The target is a MarR-type helix-turn-helix domain protein from Bacteroidota. Its binding site spans helices and adjoining loops, with a hydrophobic patch flanked by charged and polar residues.

Target sequence: MQELTQQASKIQNQDKRLIVNTMRLANAFYESLAIKFKSFDLSAEQFNVLRILRGQQGKPANMCLIQERMISKTSNTTRLVDKLLAKGLVTRTVCEENRRKIEVCITAKGLELLEQIDPILAQKEAELLSKLSSSDKEHFANQIEHILNHFNT

The starting design is a 91-residue minibinder that meets this site through helix 1, helix 3 and the loop before helix 3.

Starting sequence: MSSAARARAARRRALRRRAMPLFAYIFGDDDGDGGGSEEDRRMIARLRRRFRRLKRRIARDAPPDEDDAEIYRKMLRELFDLLDEYERAQQ

Here is the predicted structure of the unmutated complex.
Amino acid sequence: MQELTQQASKIQNQDKRLIVNTMRLANAFYESLAIKFKSFDLSAEQFNVLRILRGQQGKPANMCLIQERMISKTSNTTRLVDKLLAKGLVTRTVCEENRRKIEVCITAKGLELLEQIDPILAQKEAELLSKLSSSDKEHFANQIEHILNHFNT
Amino acid sequence: MSSAARARAARRRALRRRAMPLFAYIFGDDDGDGGGSEEDRRMIARLRRRFRRLKRRIARDAPPDEDDAEIYRKMLRELFDLLDEYERAQQ
């Protein structure tokens, strides 16, 4: 009886430790990457918008699509798009058929900026994960994705 | 105070409130006494007061156009720094 209670308590401690350290690691990743974006006069959230728009492969994105795909749900996507527009990195047009529908596209300047950032980001990501072997990375990714699938139902 | 400034202040107050449940989750607890030593409870109370001050400073000092996610991430950095301090004190 007491052994089973102690084992259950140990498992709960492991679960909390994993959850807390996953959040800790995610924040550390973002802070490390934010330094690289700052040298390009970008926030991490502005970069996220540009990556979403590049993924549209030339198709315009509406504000709902951008908001849905943002990593952080606390971001103000309207304000982020305004800043990117002022920098010439995106365009924004009102759909003539529905004047409330705003369409956003990445510009050639925005694509060129992402091309400069991509290799620097890849180098930093490799550095952040350098203590893991390829098989460790694959296993870790699979477990994270398995857990994340709980939140898609 | 302008309408934009009022909206900004309200969002920043909401961000400060969101960080406190995470503090409670990480450091244990409940509204009162968990099962810790009295010394441990006093340390957590000190860390809670420091975190409240740090959050207010971050929200106050942030530029008007800074994205809310970036402000929140700064609050999380301070929270995890406090966790590091707490863990070192337990060794």
């Amino acid at each position: 009886m007491q052994e089973l209670t102690q084992q259950a308590s140990k498992i709960q401690n492991q679960d909390k430790r994993l959850i807390v350290n996953t959040m800790r690691l995610a924040n550390a990743f973002y802070e490390s990457l934010a330094i690289k974006f700052k040298s390009f006069d970008l926030s991490a959230e502005q970069f996220n918008v540009l990556r979403i728009l590049r993924g549209q492969q030339g198709k315009p994105a509406n504000m709902c699509l951008i908001q849905e795909r943002m990593i952080s749900k606390t971001s103000n996507t309207t304000r982020l798009v305004d800043k990117l527009l002022a920098k010439g990195l995106v365009t924004r047009t009102v759909c003539e058929e529905n004047r409330r529908k705003i369409e956003v596209c990445i510009t050639a300047k925005g694509l060129e900026l992402l091309e400069q950032i991509d290799p620097i980001l890849a180098q930093k990501e490799a550095e952040l994960l350098s203590k893991l072997s390829s098989s460790d990375k694959e296993h870790f990714a699979n477990q994270i994705e398995h857990i994340l699938n709980h939140f898609n139902t | 105070m302008s309408s934009a400034a009022r909206a900004r202040a309200a969002r920043r107050r909401a961000l400060r409130r969101r960080a406190m449940p995470l503090f409670a989750y990480i450091f244990g607890d409940d509204d009162g006494d968990g099962g810790g030593s009295e010394e441990d409870r006093r340390m957590i109370a000190r860390l809670r007061r420091r975190f409240r001050r740090l959050k207010r400073r971050i929200a106050r000092d942030a530029p008007p156009d800074e994205d809310d996610a970036e402000i929140y991430r700064k609050m999380l950095r301070e929270l995890f720094d406090l966790l590091d301090e707490y863990e070192r004190a337990q060794q």

All structures and changes in binding described here are computed, not measured.

The first variant changes the binder's loop aspartate 67 to threonine and helix 3 glutamate 87 to aspartate. Asp67 hydrogen-bonds to target Ser75 and the Asn76 backbone, touches Leu80 and lies near the like-charged Glu45; Glu87 forms a salt bridge with target Arg24. Predicted affinity falls relative to the starting design, which remains the current lead. Thr67 only grazes Glu45, Asp87 trades Arg24 for target Ser9 and Lys10, and contacts elsewhere with target Ile19, Glu45 and Lys83 disappear. Either mutation could be responsible.

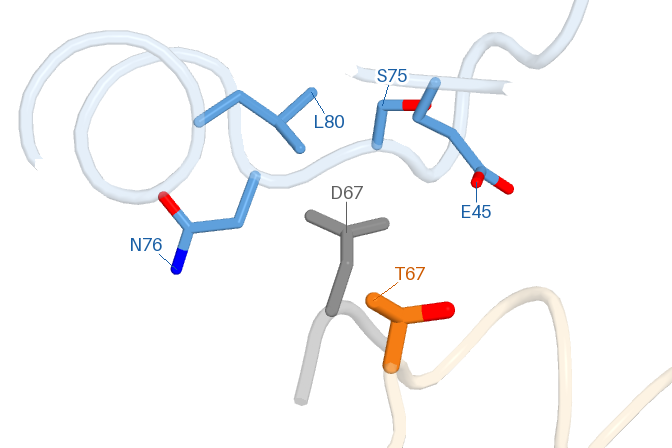
Aspartate 67 to threonine beside target Glu45, Ser75, Asn76 and Leu80, with the old side chain gray, the new one orange and target residues blue. Throughout, dashed lines are the polar contacts of just the one model drawn; only those that persist from model to model count as bonds in the text.

The next variant changes arginine 18 to lysine in helix 1 and arginine 73 to phenylalanine in helix 3. Arg18 brushes target Thr74, while Arg73 rests against target Tyr30 and pairs with Glu45. On this prediction, binding would be little different, and neither mutation is kept. Lys18 still brushes Thr74, and Phe73 retains Tyr30 without the salt bridge, suggesting that the bridge is dispensable.

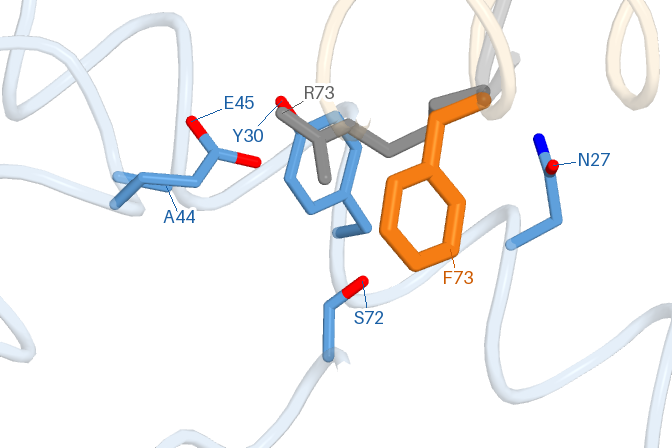
Arginine 73 to phenylalanine, with target Asn27, Tyr30, Ala44, Glu45 and Ser72.

Alanine 4 to glutamate, at a helix 1 position without steady target contact, is then combined with arginine 73 to histidine, again replacing the partner of Tyr30 and Glu45. With both installed, the binder is predicted to be superior, and it becomes the current lead. Glu4 makes no lasting contact. His73 keeps Tyr30 but gives up the salt bridge, and binder Asp67 leaves target Leu80. Its location makes His73 the likelier cause, although this variant cannot separate the two.

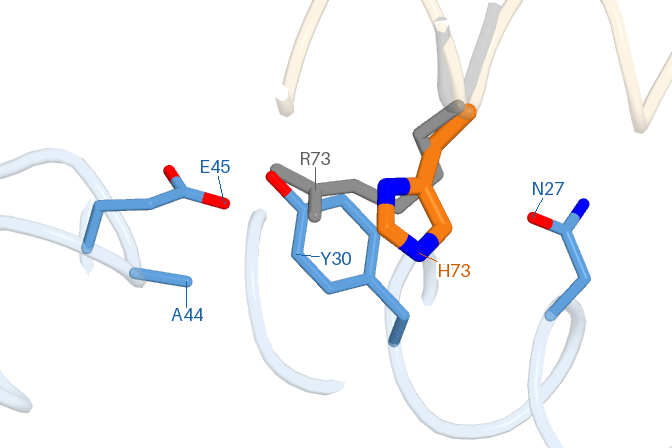
Arginine 73 to histidine, with target Asn27, Tyr30, Ala44 and Glu45.

Leucine 22 to asparagine alters a helix 1 residue that lies against target Met23. This variant underperforms the current lead in modelled binding and is discarded. Asn22 has no steady partner, and binder Asp65 loses its backbone hydrogen bond to target Lys83, although Asp67 regains Leu80. A polar amide is probably a poor substitute for leucine against methionine's hydrophobic side chain.

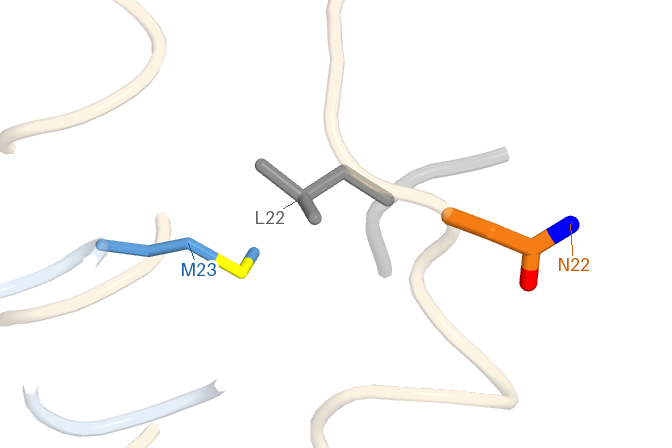
Leucine 22 to asparagine, with target Met23.

Glutamate 70 to threonine removes a helix 3 negative charge close to target Glu45. Predicted affinity stays about level, so Glu70 remains. Thr70 hydrogen-bonds to target Tyr30 through backbone and side chain. These bonds and the relief of repulsion look favorable, so the contacts alone do not explain the lack of gain.

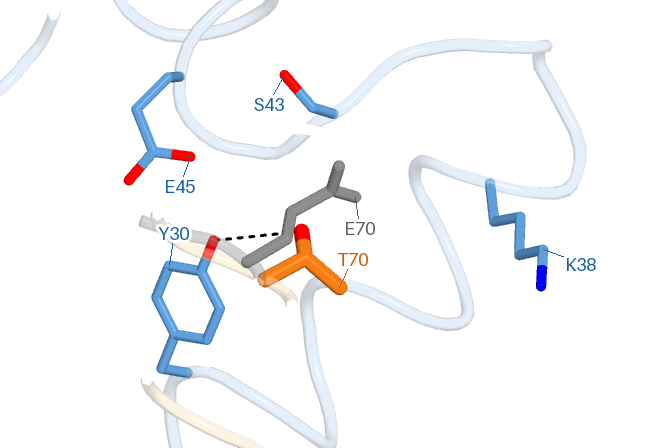
Glutamate 70 to threonine, with target Tyr30, Lys38, Ser43 and Glu45.

Isoleucine 26 to aspartate in helix 1 comes together with aspartate 65 to glycine in the loop. Ile26 touches target Val20, and Asp65 makes a backbone hydrogen bond to target Lys83. The pair is predicted to make binding far weaker and is dropped. The binder cannot be placed reliably, leaving its new contacts unknown. A charge facing valine could be costly, as could a more flexible loop.

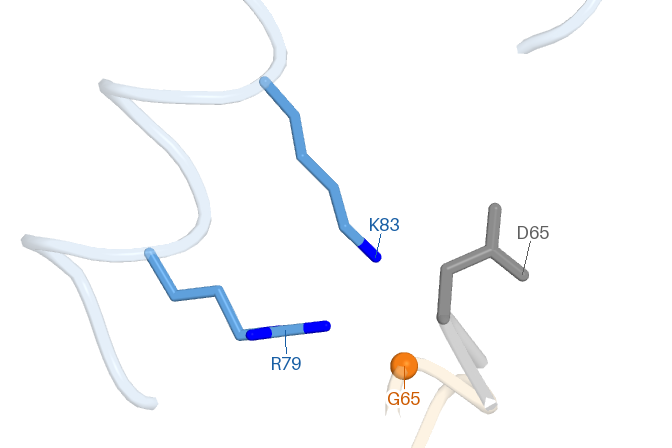
Aspartate 65 to glycine, with target Arg79 and Lys83.

Proline 21 to arginine changes a helix 1 residue with no steady target contact. With arginine installed, the design is expected to be a better binder, and it becomes the current lead. Arg21 also lacks a steady partner, so direct contacts do not explain the gain. Proline disrupts helical hydrogen bonding, and replacing it may stabilize the segment carrying binder Leu22, Tyr25 and Ile26.

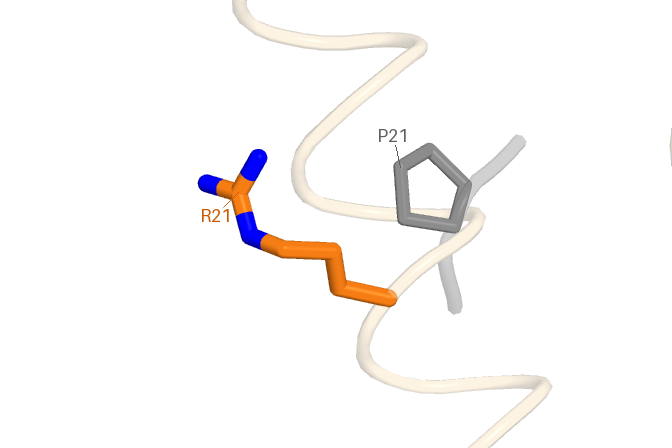
Proline 21 to arginine, with no target residue close enough to draw.

Isoleucine 26 to valine shortens the helix 1 side chain that meets target Val20. The variant roughly matches the current lead in predicted binding and is not adopted. Val26 still reaches Val20, suggesting that a slightly smaller hydrophobic group suffices.

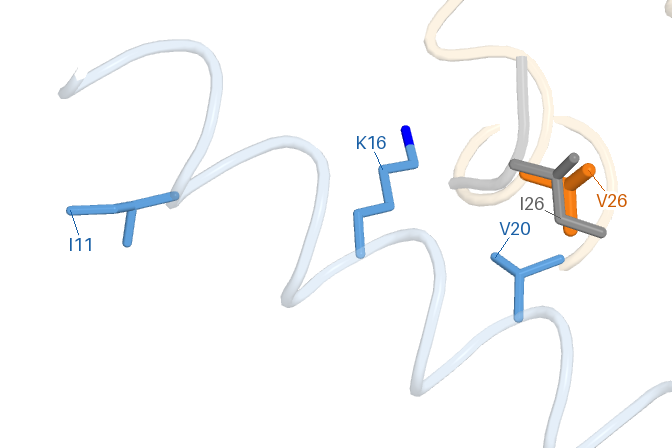
Isoleucine 26 to valine, with target Ile11, Lys16 and Val20.

Aspartate 84 to tyrosine replaces a helix 3 salt-bridge partner of target Arg24. Computed affinity stays about level, and Asp84 is retained. Tyr84 scarcely reaches Arg24, and the binder shifts, taking its Asp68 off target Thr74 and bringing its Arg11 near the like-charged target Arg79. Binder Glu87, which also pairs with Arg24, may cushion the loss.

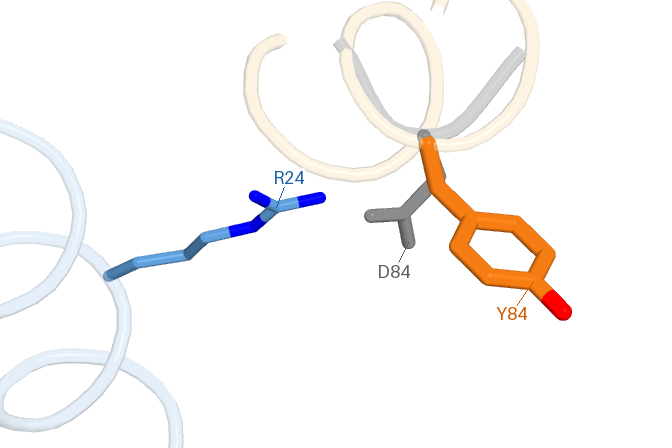
Aspartate 84 to tyrosine, with target Arg24.

Aspartate 30 to glutamate and aspartate 31 to glutamate lengthen binder loop residues that have no steady target contact. Binding is predicted to be essentially no different, and neither is carried forward. Both glutamates keep the charge and remain unengaged, which probably accounts for the result.

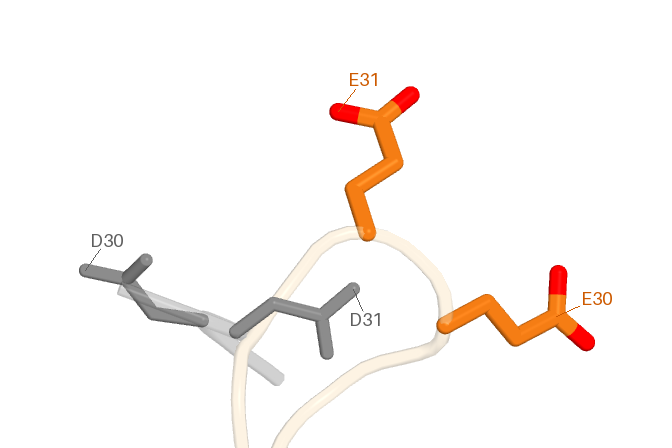
Aspartates 30 and 31 to glutamate, with the old binder laid onto the new pose.

Arginine 77 to lysine alters a helix 3 residue resting against target Glu31. With lysine installed, the binder is modelled as about equivalent, so Arg77 stays. Lys77 preserves the contact, suggesting that either long, positive side chain suits this acidic neighbor.

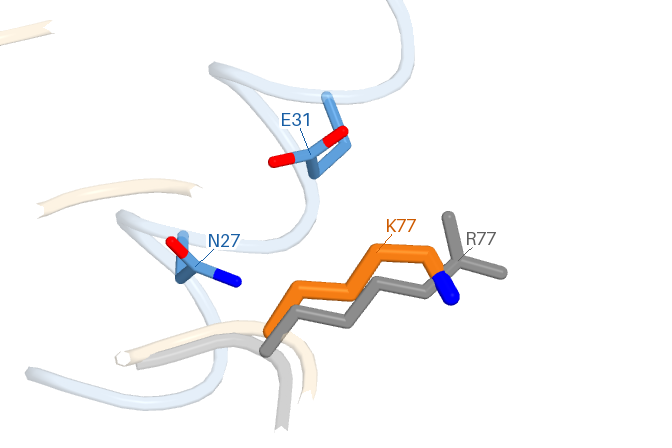
Arginine 77 to lysine, with target Asn27 and Glu31.

Another helix 3 variant combines aspartate 68 to serine with phenylalanine 80 to tyrosine. Asp68 touches target Thr74, while Phe80 nestles among target Met23, Arg24 and Asn27. This variant greatly underperforms the current lead in predicted binding and is set aside. No dependable arrangement of the complex emerges. The added hydroxyl may fit poorly in the space around Phe80, but losing Asp68 could also matter.

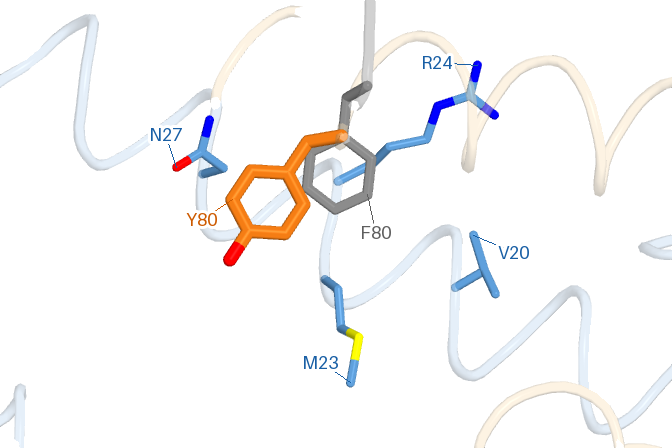
Phenylalanine 80 to tyrosine, laid onto the earlier design's pose, with target Val20, Met23, Arg24 and Asn27.

Histidine 73 to arginine restores the original helix 3 residue. In the current lead, His73 touches target Tyr30 and hydrogen-bonds to Asn27. Predicted affinity falls, so histidine is kept. Arg73 recovers the Glu45 salt bridge and both touches and hydrogen-bonds to Tyr30, but loses Asn27. This reversal isolates a benefit of histidine. A compact ring able to bond with Asn27 may be the reason, which would also explain why phenylalanine only matches arginine.

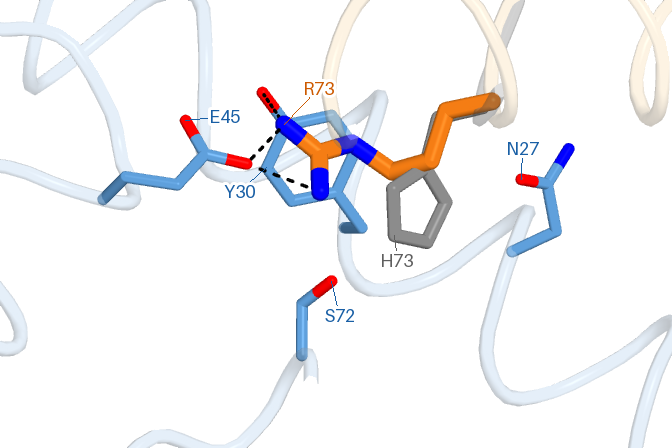
Histidine 73 to arginine, with target Asn27, Tyr30, Glu45 and Ser72.

Glutamine 91 to asparagine shortens the binder's C-terminal residue, which has no steady target contact. On this prediction, binding would be much the same, and Gln91 stays. Asn91 is equally unengaged, as might be expected at a loose chain end.

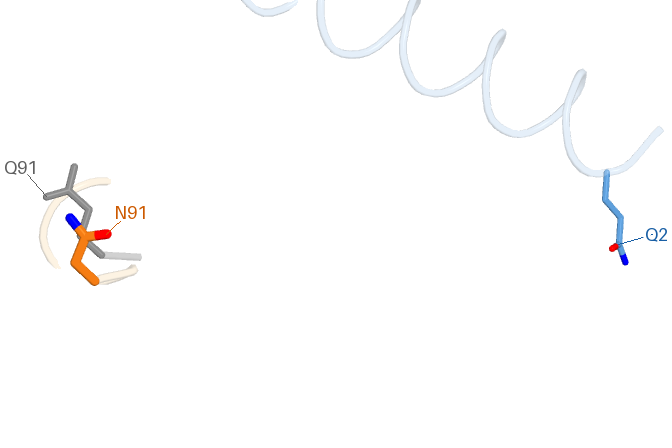
Glutamine 91 to asparagine, with target Gln2.

Glutamine 90 to glutamate adds a charge at the end of helix 3, where Gln90 makes no lasting target contact. With glutamate installed, the binder is predicted to be far inferior, and the mutation is rejected. Glu90 finds no steady partner either, but the binder moves: its Tyr25 and Ile26 leave target Val20, and its Asp65 loses a salt bridge to target Lys83. These losses may underlie the drop, though the contacts do not reveal why the shift occurs.

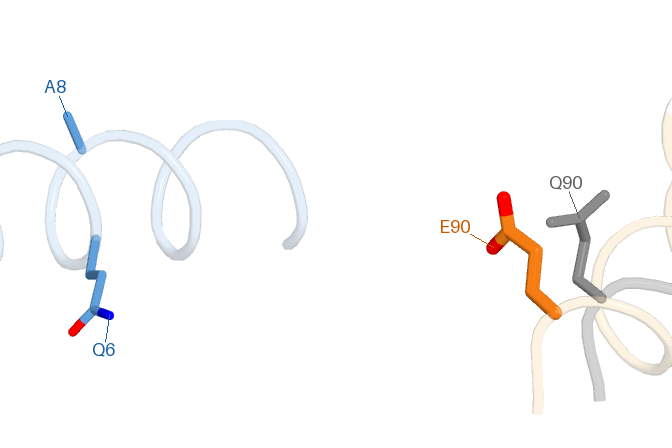
Glutamine 90 to glutamate, with target Gln6 and Ala8.

The best design overall carries alanine 4 to glutamate, proline 21 to arginine and arginine 73 to histidine. Its predicted binding is far better than that of the starting design, and its interface is modelled with confidence.

Final sequence: MSSEARARAARRRALRRRAMRLFAYIFGDDDGDGGGSEEDRRMIARLRRRFRRLKRRIARDAPPDEDDAEIYHKMLRELFDLLDEYERAQQ

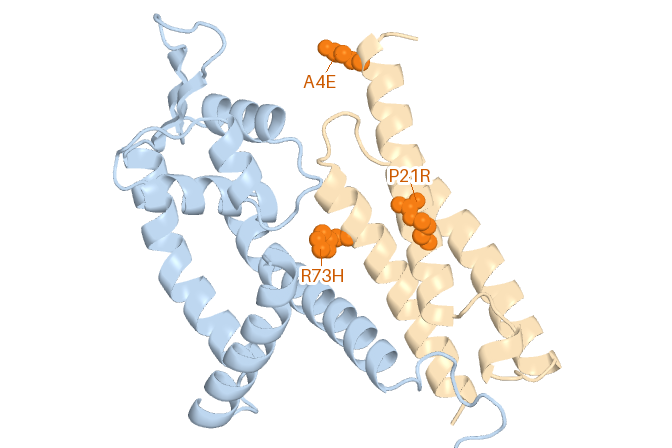
The final complex, with the target pale blue, the binder pale orange and side chains that differ from the start as orange spheres.

Against this target, the predictions favor covering Ile19, Val20 and Met23 with hydrophobic and aromatic binder side chains: leucine at 22, the unvaried tyrosine at 25, isoleucine or valine at 26, and phenylalanine at 80. They prefer histidine at 73, facing target Asn27 and Tyr30, and arginine over proline at 21, probably to support the helix. Around this core, binder Asp65 and Asp67 engage target Lys83 and the Ser75 loop, arginine or lysine at 77 meets target Glu31, and acidic residues at 84 and 87 pair with target Arg24, although 84 tolerates tyrosine.

The predictions disfavor polar asparagine at 22 and glutamate at 90. They also disfavor Thr67 with Asp87, Asp26 with Gly65, and Ser68 with Tyr80, although those mutations are assessed only as pairs.